Interviewer: The target is a YCII-related domain-containing protein from Agaricomycetes, or possibly one domain of it: MVAILLCLLPLPIYRTSTHPMSTPALHKYAVWAPDYADEGGLARRLSVRESHLVNAKRLIEAGVIKIGGALVEDGTEFTESPKMKGSLMVYEATSIDEVWKLIKEDIYYTSNVWDKERLQIFPFKVAVGA

The starting binder is a nanobody, numbered sequentially rather than by an antibody scheme: QVQLVESGGGLVQAGGSLRLSCAASGRTFNLIGMGWFRQAPGKERDIVAAIKWDTGSAYYADSVKGRFTISRDNAKNTVYLQMNSLKPEDTAVYYCNAFSKDLSSGKLVDSWGQGTQVTVSS

Folding the sequences together gives this model.
Amino acid sequence: MVAILLCLLPLPIYRTSTHPMSTPALHKYAVWAPDYADEGGLARRLSVRESHLVNAKRLIEAGVIKIGGALVEDGTEFTESPKMKGSLMVYEATSIDEVWKLIKEDIYYTSNVWDKERLQIFPFKVAVGA
Amino acid sequence: QVQLVESGGGLVQAGGSLRLSCAASGRTFNLIGMGWFRQAPGKERDIVAAIKWDTGSAYYADSVKGRFTISRDNAKNTVYLQMNSLKPEDTAVYYCNAFSKDLSSGKLVDSWGQGTQVTVSS
């Protein structure tokens, strides 16, 4: 449980580290996670959103999620109640399989918020930003 | 397996009020959230309001904020929609929706009611 999580997280990179073999290299992964488009999808997202954000905060604090946010319906972004339609995230991990494991454990995946058929993850080579 | 029965719809003059109720019943289940949706003729069904079952935290579509109030009674597995200051554009079939966990199978279930007509005359 905790030990498995620690094995998935890289050891801190030291300025003087000359042993990259003992710390797996970290790579960035873009996650495109649209929600199911059925009429009940937004209500499902709202019903579990607090739990999702608790886990997201944990992953952000652990350095696993580098960028995260909700995608919203165009025209609702500046309203008091934007219509959320999905998530866009950048994860940092040692492999794409580790990102998939984290995604499949997320309550948005297990509660039929994120569309399992449209969800995409790709390695992400940063050109601009962090 | 969760059945939803709406009530409280009807005909009302603009500026009037209605209160919708929706009771959830069935075999062993836990509610996660409930909500109200509406479908006007020729339009898609759209969210009106939703409520988290555990906290009572509510969401409202912008078109109904300040006029409609969603609430729940945990003991009765019932959600309510108080609709005030009704306008002709609120005319629609209103549907109850529930997101629940079936405790016998562990499966997550979306359930819909049959709908209740709300007609607001000018």

Where do they meet?

Designer: All the structures and binding effects here come from computation, not measurement. The site includes the target's helical residues G40, L42, A43, R44, L46, S47, V48, E50, T110 and S111, along with E39, T79 to K83, and N112 in loops. The nanobody covers it with all three CDRs and a broad stretch of framework.

Interviewer: Binder L108, in CDR3, rests against target S111. What does L108P do?

Designer: It is predicted to diminish binding, and the variant has no reliable placement on the target. Proline shortens the side chain's reach and constrains the backbone, either of which could disturb CDR3.

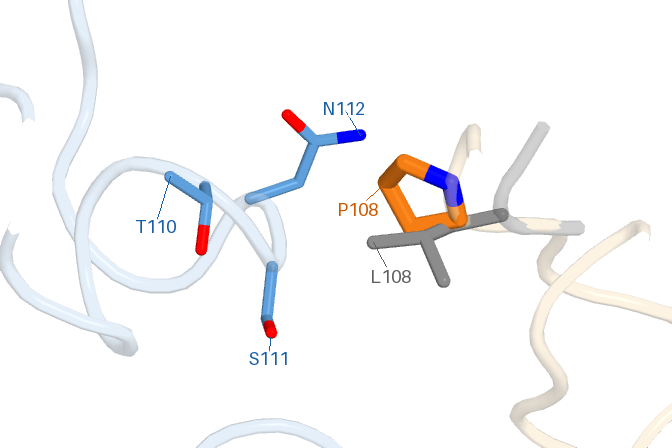
L108P near target T110, S111 and N112, with the old side chain gray, the new one orange and target residues blue. Throughout, dashed lines are the polar contacts of just the one model drawn; some don't hold up in repeat predictions, and the text doesn't count them.

Interviewer: Binder G33, in CDR1, just grazes target S47. How does G33R fare?

Designer: It is expected to reduce affinity sharply. The binding mode becomes uncertain, perhaps because a long, charged side chain cannot fit so close to the target helix.

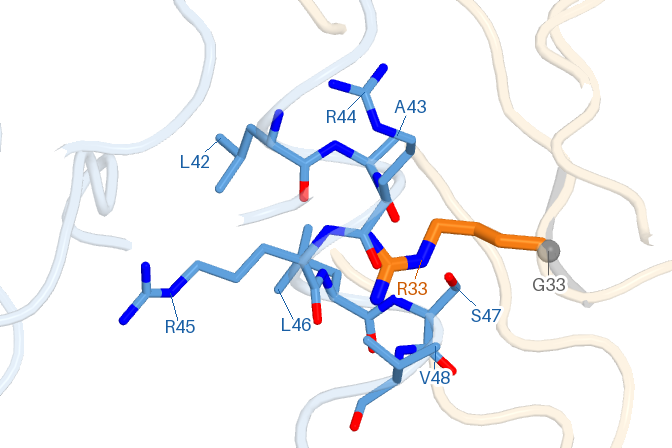
G33R overlaid on the earlier pose, beside target L42 through V48.

Interviewer: In CDR3, binder F99 lies against target R44 and S111. What about F99Y?

Designer: The mutation is predicted to diminish binding, with no dependable pose. Tyrosine adds only a hydroxyl, so I suspect that group lacks room or a hydrogen-bonding partner.

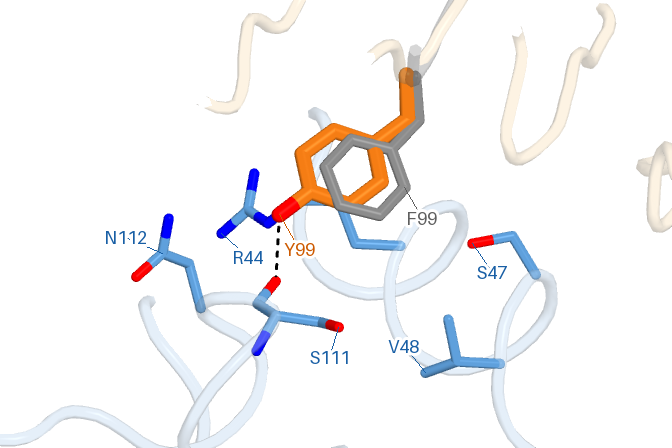
F99Y with target R44, S47, V48, S111 and N112.

Interviewer: Binder D110, also in CDR3, presses against target R44 and forms a salt bridge with it. What happens with D110T?

Designer: This is expected to enhance affinity, and the variant becomes the current lead. Threonine replaces the salt bridge with a hydrogen bond to R44. Target D38 is nearby, so a neutral side chain may keep hold of the arginine while avoiding repulsion from that acid.

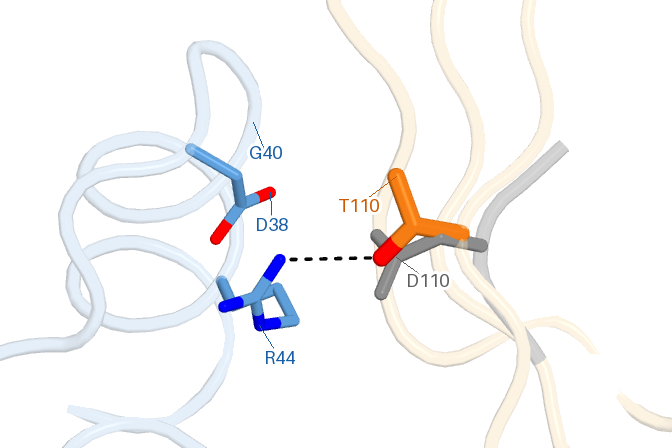
D110T with target D38, G40 and R44.

Interviewer: Binder N30, in CDR1, has no consistent contact with the target. What is the prediction for N30R?

Designer: It is predicted to diminish binding greatly, leaving the complex poorly defined. The contacts don't explain this, although an effect on the shape of CDR1 is conceivable.

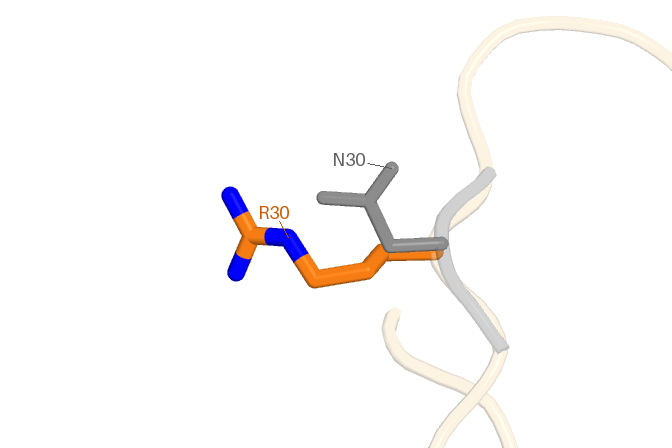
N30R overlaid on the earlier pose, with no target residue close enough to draw.

Interviewer: With threonine at binder position 110, F99 still meets target R44 and S111. How does F99Y do here?

Designer: Here it is expected to reduce affinity by a large margin. No trustworthy pose emerges, so changing the neighboring aspartate apparently does not make the hydroxyl easier to accommodate.

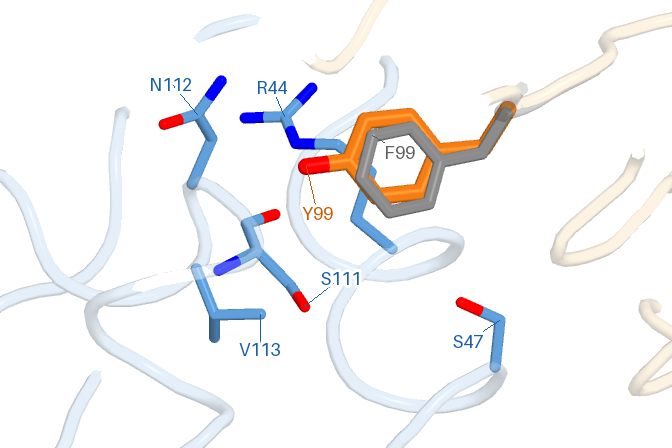
F99Y overlaid on the earlier pose, with target R44, S47, S111, N112 and V113.

Interviewer: What if binder L108, against target S111, takes the mutation L108D?

Designer: That is predicted to diminish binding severely, and the nanobody's position becomes unclear. Aspartate is shorter and charged. It probably loses the leucine's nonpolar contact and is costly to shield from water.

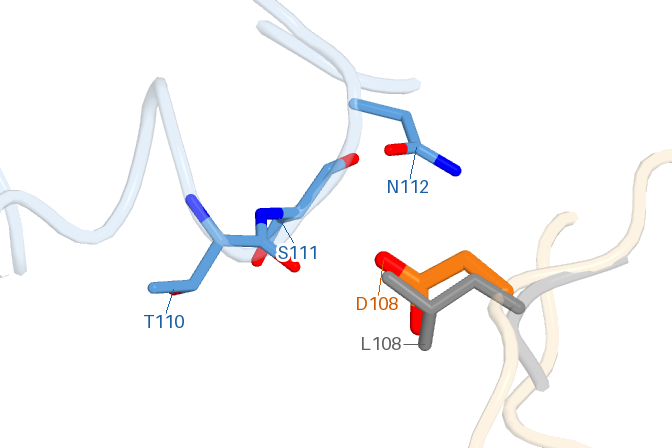
L108D overlaid on the earlier pose, with target T110, S111 and N112.

Interviewer: Back at binder G33, with its faint contact to target S47, what does G33Q do?

Designer: It is expected to reduce affinity substantially, again without a settled pose. Glutamine is neutral, so arginine's charge is unlikely to be the whole problem. Crowding would account for both.

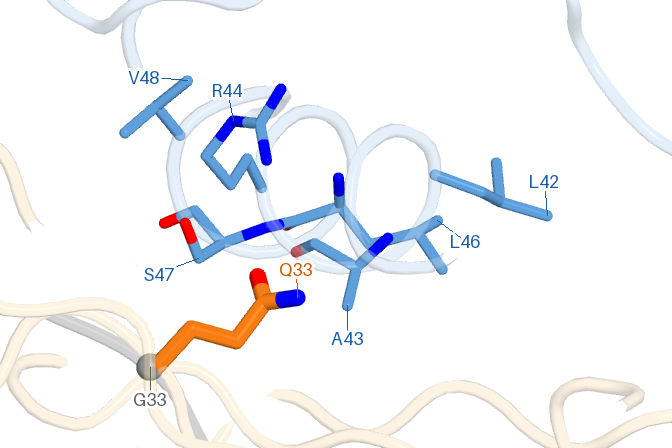
G33Q overlaid on the earlier pose, with target L42, A43, R44, L46, S47 and V48.

Interviewer: And L108F, replacing the binder leucine that touches target S111?

Designer: L108F is predicted to boost binding, so it joins D110T in the current lead. The ring contacts the target's T110 as well as S111. A broader nonpolar side chain seems to cover this patch better, which fits the losses with proline and aspartate. Elsewhere, binder K52 regains a salt bridge to target E50 that the starting design also has.

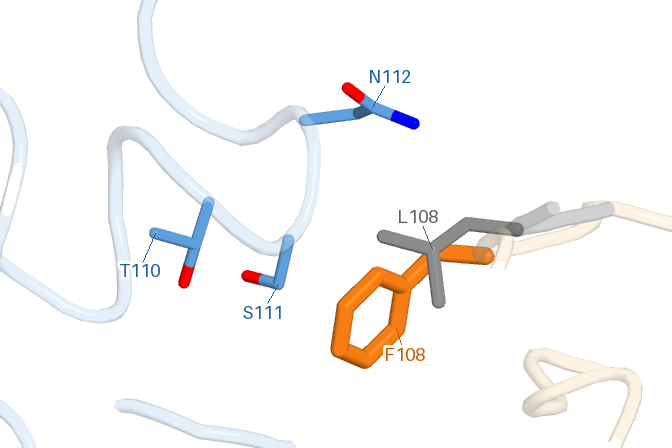
L108F with target T110, S111 and N112.

Interviewer: The binder's T110 donates or accepts a hydrogen bond at target R44. What comes of the reversal T110D?

Designer: It is expected to reduce affinity markedly. Aspartate restores the packing and salt bridge with R44, but also sits close to the negative charge of target D38. That repulsion plausibly outweighs the attraction. A salt bridge has to be judged together with the charges around it.

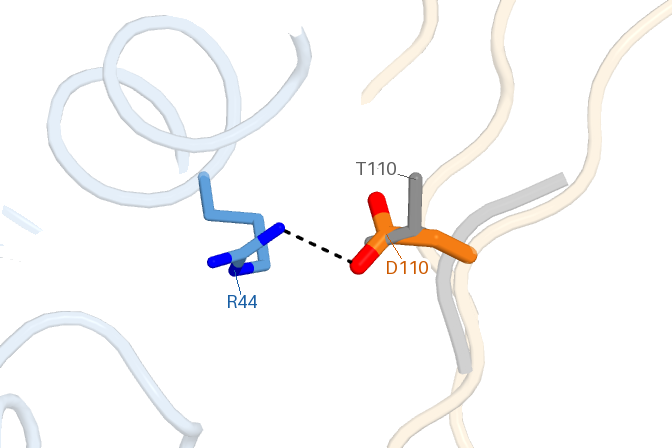
T110D with target R44.

Interviewer: Now that binder position 108 is phenylalanine, what about F99Y, at the ring touching target R44 and S111?

Designer: Once more it is predicted to diminish binding, and heavily, with the pose unresolved. Tyrosine loses in all three backgrounds, which points to a local preference for the unsubstituted ring.

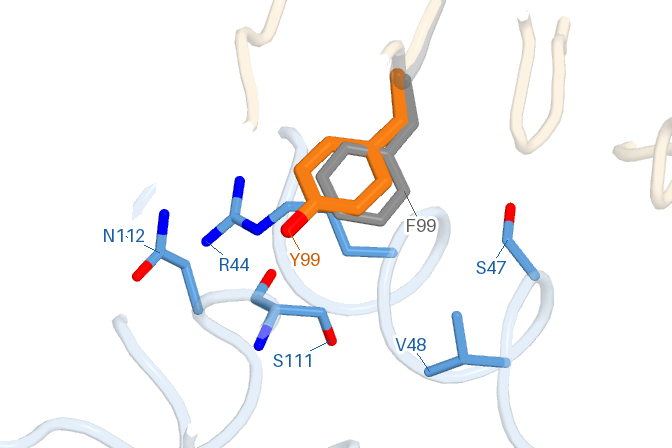
F99Y overlaid on the earlier pose, with target R44, S47, V48, S111 and N112.

Interviewer: Binder F108 spans target T110 and S111. How does F108P compare?

Designer: It is expected to reduce affinity steeply, and no clear arrangement of the complex remains. As with L108P, lost contact area and a stiffened backbone are both possible causes.

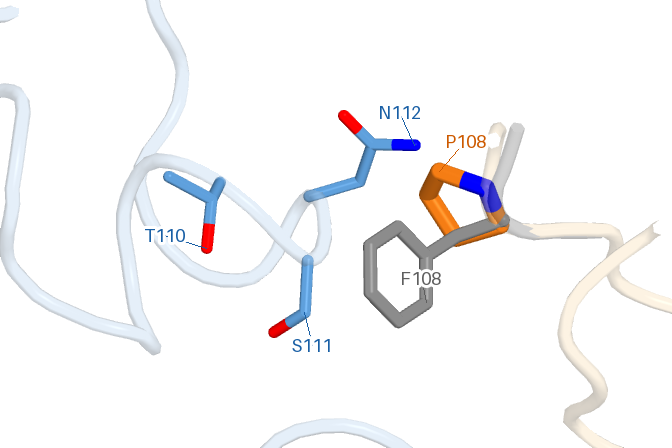
F108P overlaid on the earlier pose, with target T110, S111 and N112.

Interviewer: What does T110Y do to the binder threonine that hydrogen-bonds to target R44?

Designer: The variant is predicted to diminish binding strongly and cannot be placed with confidence. Tyrosine keeps a hydroxyl but carries it much farther out, on a bulky ring. The position seems to need a compact side chain as well as a neutral one.

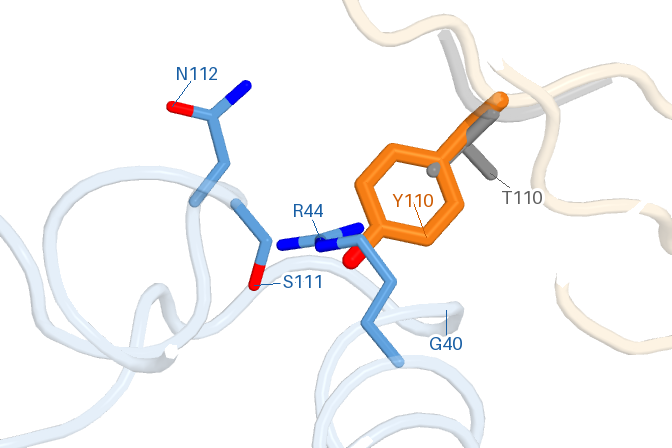
T110Y overlaid on the earlier pose, with target G40, R44, S111 and N112.

Interviewer: Binder T55, in CDR2, only brushes target E50. What about T55W?

Designer: It is expected to reduce affinity. The tryptophan finds no lasting target contact, and binder K52 loses a hydrogen bond to the backbone of target S47. The large ring may shift CDR2 while offering nothing in return.

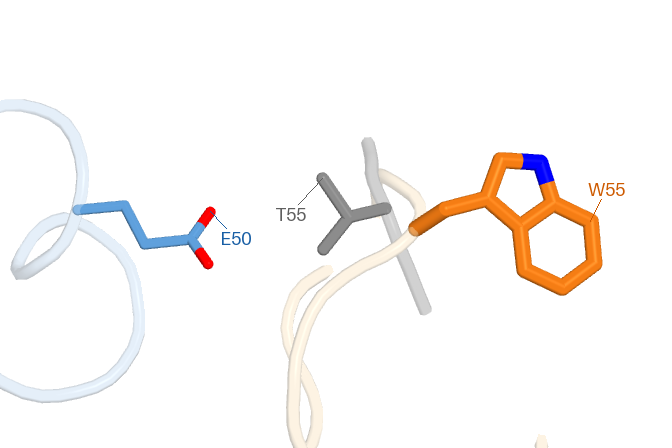
T55W with target E50.

Interviewer: Binder G33 still skims target S47. What is the effect of G33P?

Designer: G33P is predicted to diminish binding drastically, with the docking left in doubt. Proline is compact, but it still adds bulk and restricts a backbone that glycine leaves flexible.

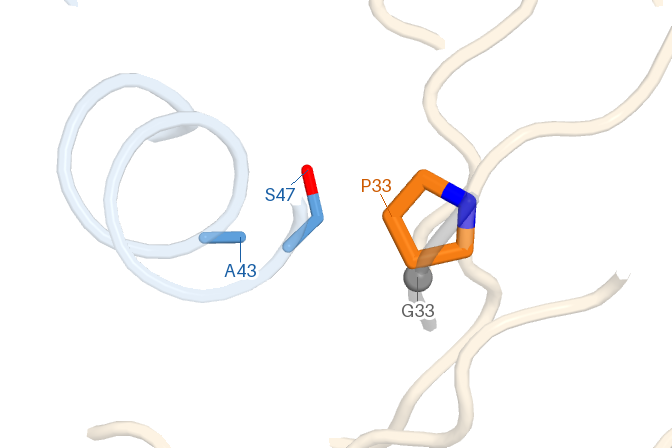
G33P with target A43 and S47.

Interviewer: And G33V, at that same glycine beside target S47?

Designer: It too is expected to reduce affinity greatly, and gives no convincing pose. Charged, polar, cyclic and branched replacements all lose here. I infer that there is little room for a side chain, or that the loop needs glycine's backbone freedom.

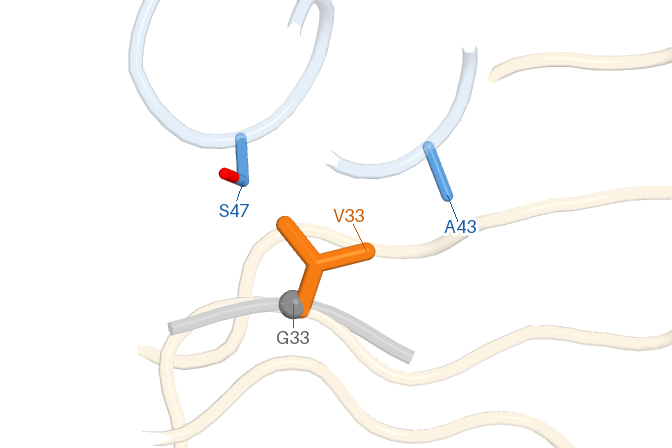
G33V with target A43 and S47.

Interviewer: Binder K52, in CDR2, leans on target S47, hydrogen-bonds to its backbone and forms a salt bridge with target E50. What does K52A do?

Designer: It is predicted to boost binding and becomes the current lead. Alanine keeps the contact with S47 but gives up the polar interactions. Binder T55 now nestles against E50, and both T55 and binder S57 hydrogen-bond to it. Removing the long lysine probably lets these short side chains reach the glutamate.

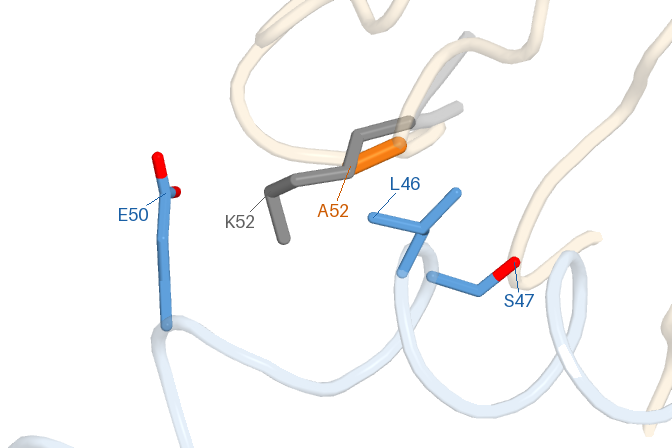
K52A with target L46, S47 and E50.

Interviewer: Which design is best overall?

Designer: The one carrying D110T, L108F and K52A. It is expected to enhance affinity greatly over the starting nanobody, and its predicted interface is confident. Its sequence is: QVQLVESGGGLVQAGGSLRLSCAASGRTFNLIGMGWFRQAPGKERDIVAAIAWDTGSAYYADSVKGRFTISRDNAKNTVYLQMNSLKPEDTAVYYCNAFSKDLSSGKFVTSWGQGTQVTVSS

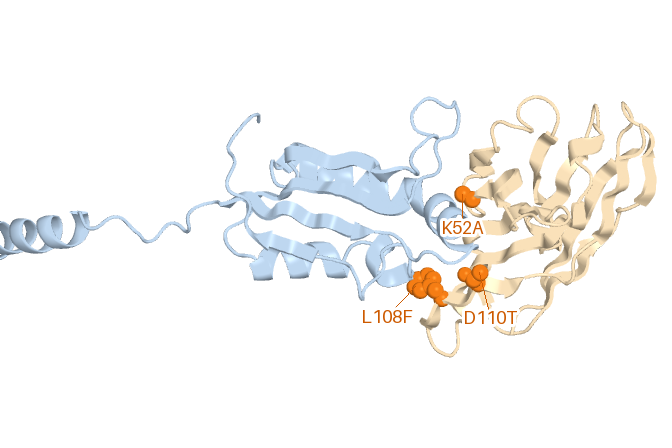
The whole final complex, with the target pale blue, the binder pale orange and side chains that differ from the start as orange spheres.

Interviewer: So what does this target want from a binder?

Designer: The predictions favor a wide framework footprint, though no variant tests those residues. Binder F37, I47 and W112 supply nonpolar contact across target E39, G40, L42 and A43. Binder R45, D46 and K65 pair with the opposite charges of target E39, K83 and E80. Binder Y59, Y60 and D62 hydrogen-bond to the target loop from T79 to S81.

In CDR3, they favor phenylalanine at 99 and 108, covering target R44, T110 and S111, and a small, neutral hydrogen-bonding residue at binder 110 for R44. In CDR2, they favor alanine at 52, with short hydroxyl side chains at 55 and 57 for target E50. In CDR1, they favor keeping glycine at 33, beside the contact between binder I32 and target S47.

On the binder, they argue against tyrosine at 99, proline or aspartate at 108, an acid or a large ring at 110, tryptophan at 55 and arginine at 30. At both target R44 and E50, the models prefer well-placed neutral hydrogen bonds to the starting salt bridges.